# Side-chain requirements of a minibinder for the RQC P-site tRNA stabilizing factor

A phenylalanine projecting from a loop of the bacterial RQC P-site tRNA stabilizing factor marked the site examined here. In the starting model, its ring lay between two helices of an 89-residue minibinder. All structures and binding outcomes were computed, and none was measured experimentally.

Target sequence: MRLDIFLSDSRLIKRRTLAKKACEDGRVYVDGQRAKASKNIRAGQRIEIDFFSKSLEVEVLDIPKGNVKKQEAINLYKVLKEKTKRTGFL

Starting binder sequence: DEEDYEKEEKKLLKRMKEIIDKAEKSGLVSKKMIKKMKKYHKYAVGAAGLMKEIVKGIDVEKTRKTAKEILEADVKEFDRILKVVEKNQ

That phenylalanine, target F52, was surrounded by Y43 and A47 of binder helix 2 and A67, I70 and L71 of helix 3. The same helices held target F89, near the C terminus, while their connecting loop crossed target residues R11 to R15. In each round, a script made changes to the parent, meaning the best binder up to that point.

## The connecting loop and its flanking helices

Round 1 introduced K52P into the connecting loop, and predicted affinity was higher. The lysine had made no steady contact, whereas proline rested against target L12 and F51. Its compact, nonpolar ring plausibly suited these hydrophobic neighbours. Binder E53 also shifted, trading contacts with target I13 and R15 for a backbone hydrogen bond and a salt bridge to target R11. K52P was carried forward.

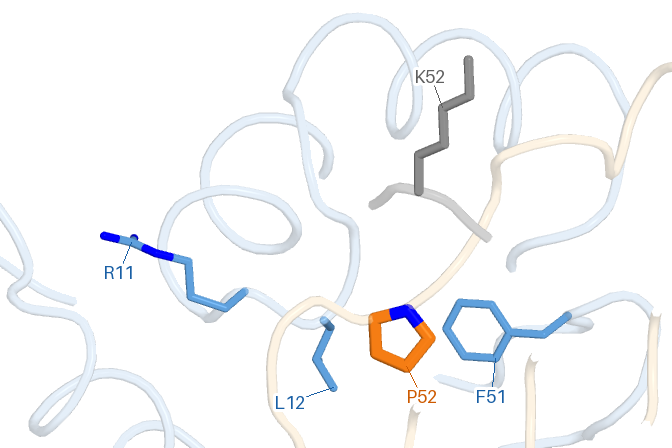
K52P near target R11, L12 and F51, with the old binder laid onto the new pose (old side chain gray, new orange, target residues blue). Only one of the repeated predictions is pictured each time, with dashes for its possible hydrogen bonds; the text counts only contacts that most of the models share.

In round 2, I70E in helix 3 was predicted to be neutral. Isoleucine had lain against target F52, S53 and R86, while glutamate only grazed F52, S53 and K85. New contacts elsewhere, including binder M51 with target F51, may have offset the loss. The parent was retained.

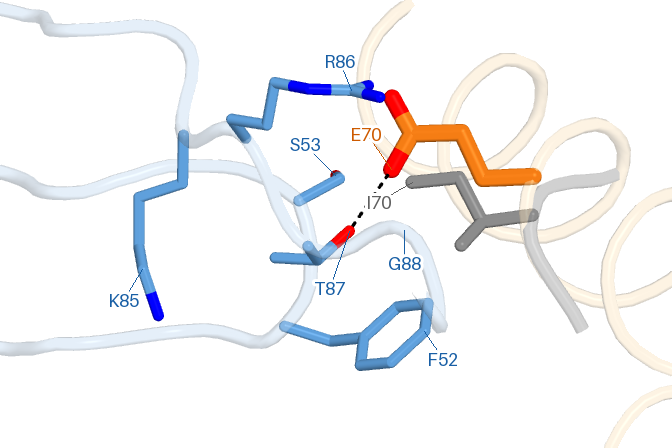
I70E beside target F52, S53, K85 and R86.

Round 3 combined E6D/L50F/L71Y/F78E, and computed binding went down sharply. The variant could not be placed reliably on the target. In the parent, L50 had fitted against target I13, A22 and F51, L71 against target F52, and F78 against target F89, while E6 was peripheral. Enlarging either leucine or putting a charge beside F89 could have disrupted packing, but the effects were not separated.

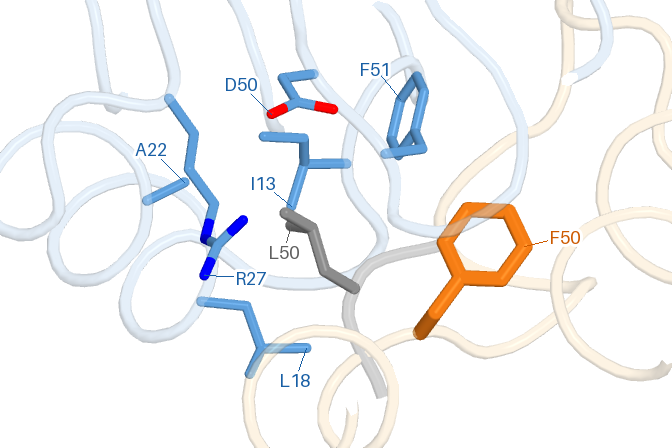
L50F near target I13, A22 and F51, with the variant laid onto the earlier design's pose.

T66E, in helix 3, left predicted affinity about the same in round 4. Threonine had leaned on target S53, and glutamate made only glancing contact with target S53 and K54. This suggested that the threonine contact contributed little, and the change was not kept.

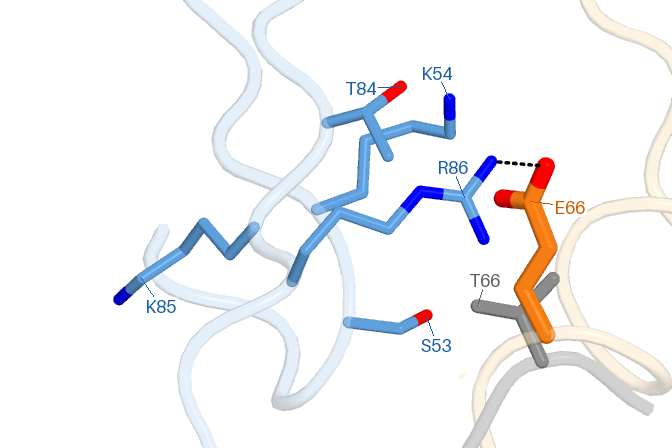
T66E beside target S53, K54 and R86.

Round 5 tested Y43D/A44Y/L50M/I54Q, which gave neither a better nor a poorer predicted binder. In helix 2, D43 lost the tyrosine's hydrogen bond to target D50, although it and Y44 still met target F52. In the loop, M50 gained a backbone hydrogen bond to target K14, while Q54 only skimmed target R11 and K70. Gains and losses may have cancelled, and the parent stood.

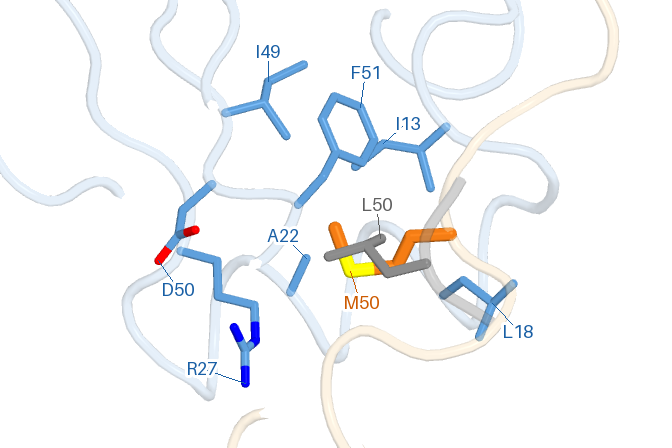
L50M among target I13, A22, R27 and F51.

Computed binding also held level with the loop change I54P in round 6. Isoleucine had touched target R11, K70 and I74 and made a backbone hydrogen bond to target Y77, whereas proline had no lasting contact. The isoleucine therefore appeared to add little overall, though it stayed in the parent.

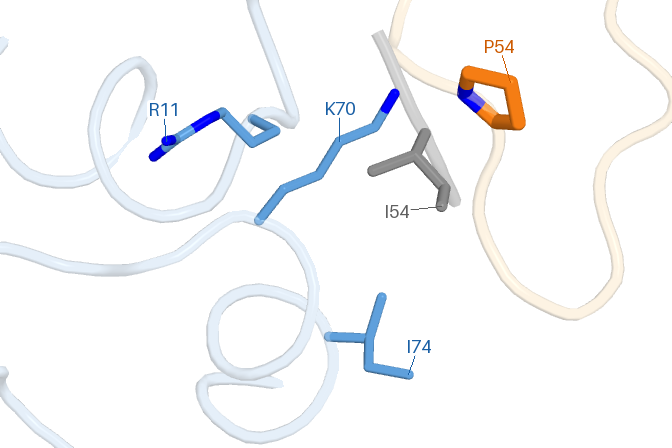
I54P near target R11, K70 and I74.

In round 7, I58N in the loop was predicted to be neutral and was not adopted. Isoleucine had rested on target strand residues K54 and E82, which asparagine scarcely reached. Binder P52 lost its hydrophobic contacts, but binder E53 gained hydrogen bonds to the backbone of target K14 and R15, perhaps in compensation.

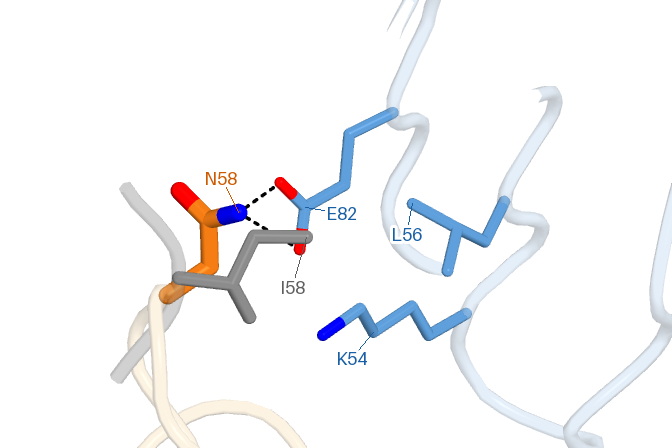
I58N beside target K54, L56 and E82.

Round 8 placed L71N in helix 3 and produced a far poorer predicted binder. Leucine had sat against target F52, and with asparagine no dependable complex emerged. Because these side chains are similar in size, the likely cause was a polar amide replacing nonpolar surface next to the aromatic ring.

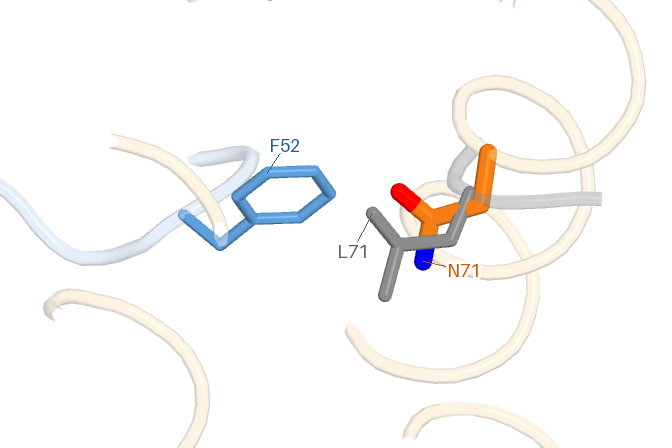
L71N next to target F52.

With I54Y in round 9, predicted affinity was much higher. The loop tyrosine contacted target I74 but gave up the isoleucine's other partners, so its own contacts did not explain the gain. Binder M51 and I58 newly met target F51 and L56, respectively, although both contacts had also appeared in the neutral round 2. I54Y joined K52P in the parent.

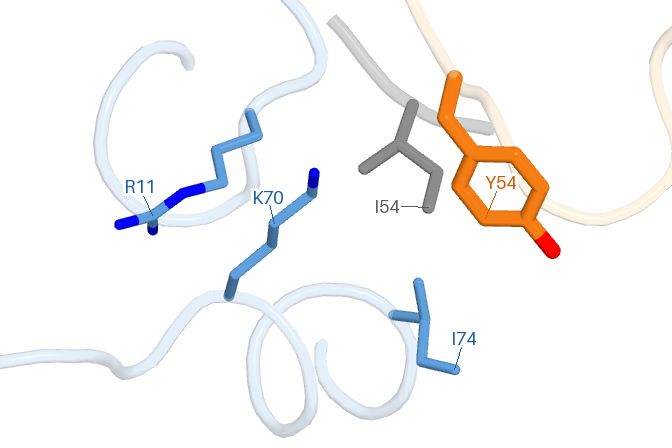
I54Y near target R11, K70 and I74.

Round 10 paired K56P/D79E, which was predicted to boost binding. In the loop, P56 kept the lysine's contact with target I74 but lost those with target Y77. Position 79 in helix 3 had no steady contact before or after. Binder E53 gained a salt bridge to target K14, and binder Y54 reached target R11 and K14. Proline may have usefully stiffened the loop, but neither change was tested alone. Both were carried forward.

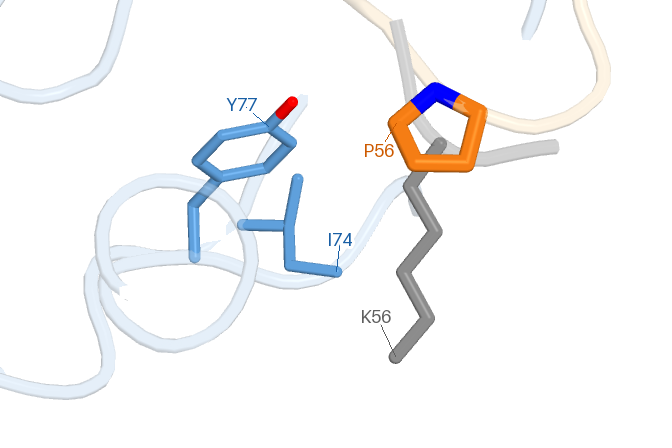
K56P beside target I74 and Y77.

## The helices at the target's C terminus and the loop between them

In round 11, Y40A/G49A/L50I/E77S was predicted to be strongly deleterious. Removing the ring at position 40 in helix 2 cost the contact with target G88, although that with F89 remained. In the loop, A49 stayed marginal and I50 added target L18, while S77 in helix 3 still met target F89 and L90. Lost aromatic surface was one possible cause among several.

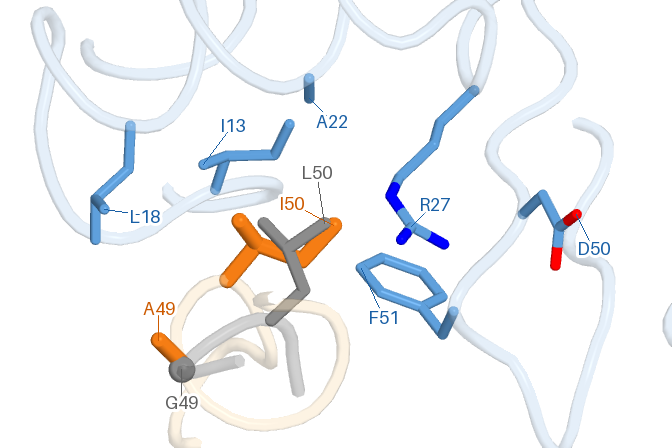
L50I and G49A near target I13, L18, A22 and F51.

Round 12 altered helix 2 with Y40Q/A47E, and predicted affinity was far lower. Glutamine hydrogen-bonded to the backbone of target T87 and stayed on F89, but lost G88. Glutamate took over the alanine's contact with target F52. A carboxylate against that ring may have been costly to strip of water, and the missing tyrosine may also have mattered.

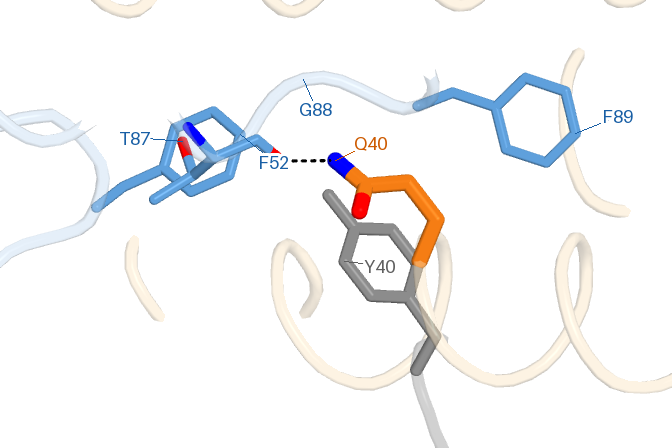
Y40Q among target F52, T87, G88 and F89.

Computed binding went down steeply with V45I/P52T/E53D/E77R in round 13. T52 left target F51 for R11, I13 and K14, and the shorter D53 lost the salt bridge to target K14. R77 only brushed target G88 and F89, where glutamate had lain against F89 and L90. Binder position 45 lost a faint contact with target K21. The damage could thus have arisen in the loop, on the helices or both.

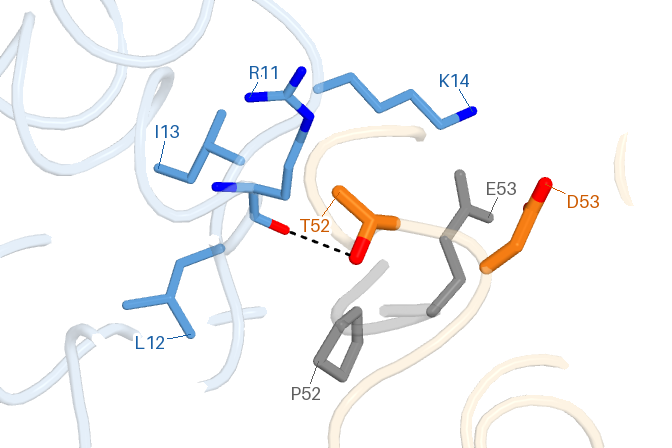
P52T and E53D near target R11 to K14, with the old binder laid onto the new pose.

Round 14 tried K36L/I58L, which was predicted to diminish binding. L36 in helix 2 preserved the contact with target F89, and L58 in the loop kept target E82 while adding K54. The cost may instead have been indirect, since binder Y43 lost a hydrogen bond to target K85 and binder E53 its salt bridge to target K14.

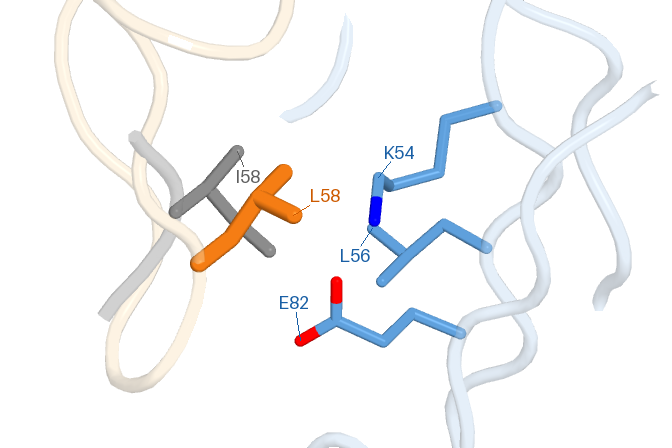
I58L beside target K54, L56 and E82.

D74I, in helix 3, made a much poorer predicted binder in round 15. Aspartate had nestled against target G88 and F89 and hydrogen-bonded to the F89 backbone. Isoleucine, whose side chain cannot form that bond, merely grazed target F52. This stretch of target backbone seemed to need a polar partner despite its hydrophobic surroundings.

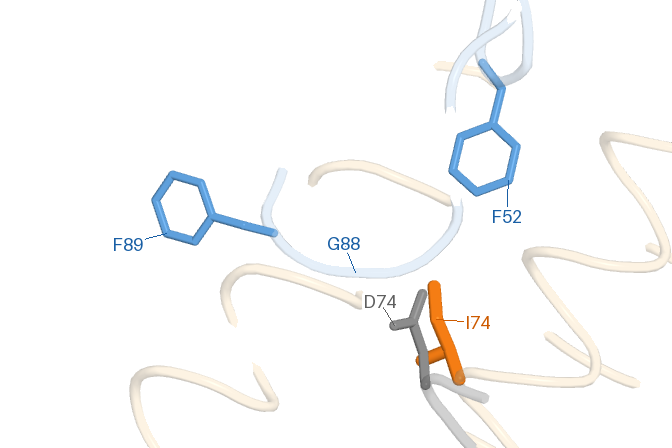
D74I near target F52, G88 and F89.

## The surface around target F52 and the interface rim

Round 16 brought together Y40I/Y54D/I58Y/A67F, and predicted affinity was much lower. No trustworthy arrangement of the complex was obtained. The changes removed the tyrosines that had met target G88 and F89 (from Y40) and target R11, K14 and K70 (from Y54), and added bulk opposite target E82 and F52. Either lost packing or crowding could have been responsible.

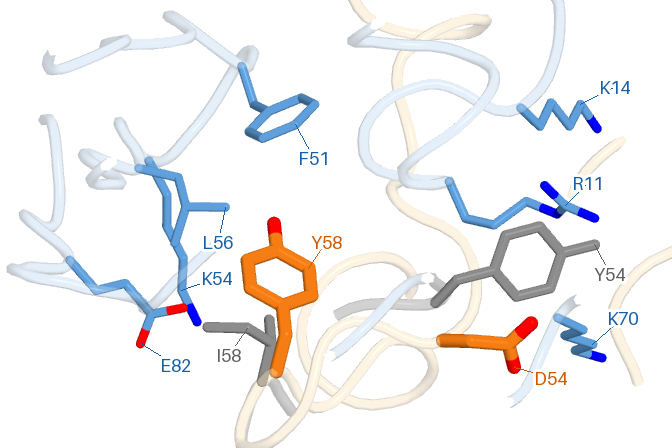
Y54D and I58Y with target R11, K14, K70 and E82.

In round 17, A23V/A48I/A67K/E77I was predicted to be beneficial. V23 in helix 1 made no steady target contact, and I48 in the loop remained at the fringe of target L18. In helix 3, K67 still met target F52, and I77 offered target F89 and L90 a nonpolar partner that plausibly suited them better than glutamate. Binder E3 and E6 gained salt bridges to target K14 and R15, respectively, as other bridges to K14 were lost. No single change could be credited, and all four were carried forward.

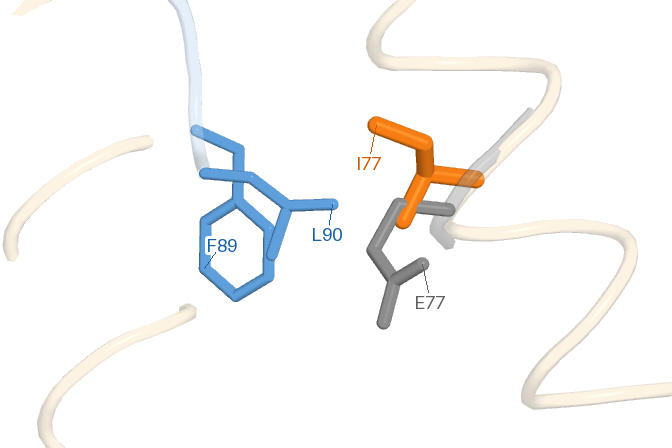
E77I beside target F89 and L90.

Y5E/K36L/Y40N/Y54P was predicted to diminish binding greatly in round 18. N40 kept target F89 but lost F52 and G88. P54 lost the tyrosine's contacts with target K70 and I74 and its backbone hydrogen bond to target R11. Binder L36 still touched target F89, and position 5 in helix 1 had been marginal, so the losses at 40 and 54 seemed the likelier causes.

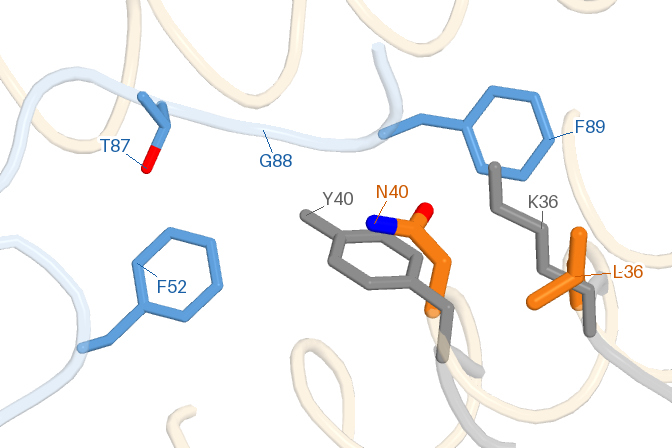
Y40N and K36L near target F52, G88 and F89.

Round 19 introduced E3Q/A47L/K67R/L71D, and computed binding went down markedly. Q3, near the binder's N terminus, lost the salt bridge to target K14. The larger L47 and R67 still met target F52, with R67 adding a hydrogen bond to the target F51 backbone, but D71 hardly reached the ring. Losing this leucine probably contributed, as round 8 had suggested.

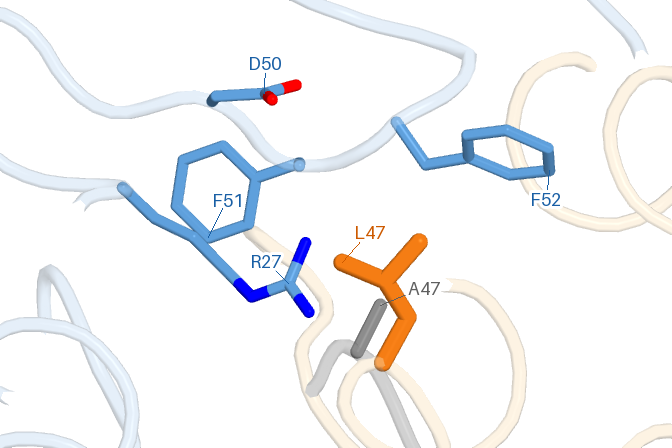
A47L among target R27, D50, F51 and F52.

## The interface as a whole

The best design was that of round 17, a far better predicted binder than the starting one. It carried A23V/A48I/K52P/I54Y/K56P/A67K/E77I/D79E.

Final binder sequence: DEEDYEKEEKKLLKRMKEIIDKVEKSGLVSKKMIKKMKKYHKYAVGAIGLMPEYVPGIDVEKTRKTKKEILEADVKIFERILKVVEKNQ

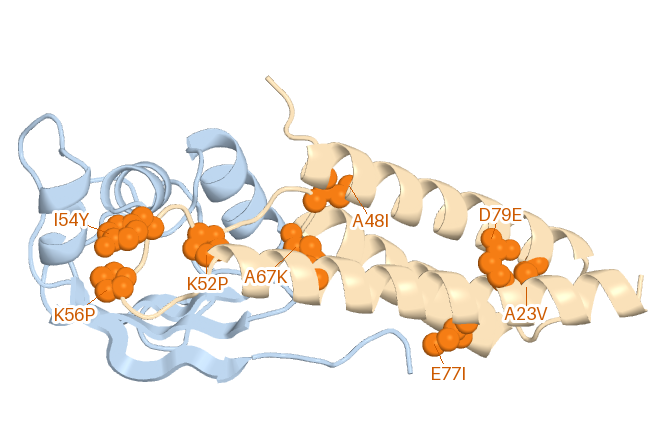
The final complex, with the target pale blue, the binder pale orange and side chains that differ from the start as orange spheres.

The predictions favored a largely nonpolar enclosure for target F52 and F89. Binder Y43, A44, A47, K67, I70 and L71 surrounded the former, binder M33, K36, M37, I77 and F78 met the latter, and Y40 spanned both. Single changes most clearly supported a hydrophobic leucine at 71 and a hydrogen-bonding aspartate at 74. In the binder loop, they favored proline at 52, against target F51, and tyrosine at 54, near target K70 and I74. P56 and I77 were supported only in combination, while binder positions 58, 66 and 70 tolerated the polar replacements tried.

The predictions argued most directly against a small polar residue at binder position 71 or a hydrophobic one at 74. With less certainty, because the changes came in groups, they also disfavored removing the aromatic ring at 40 and enlarging the alanine at 47 beside target F52.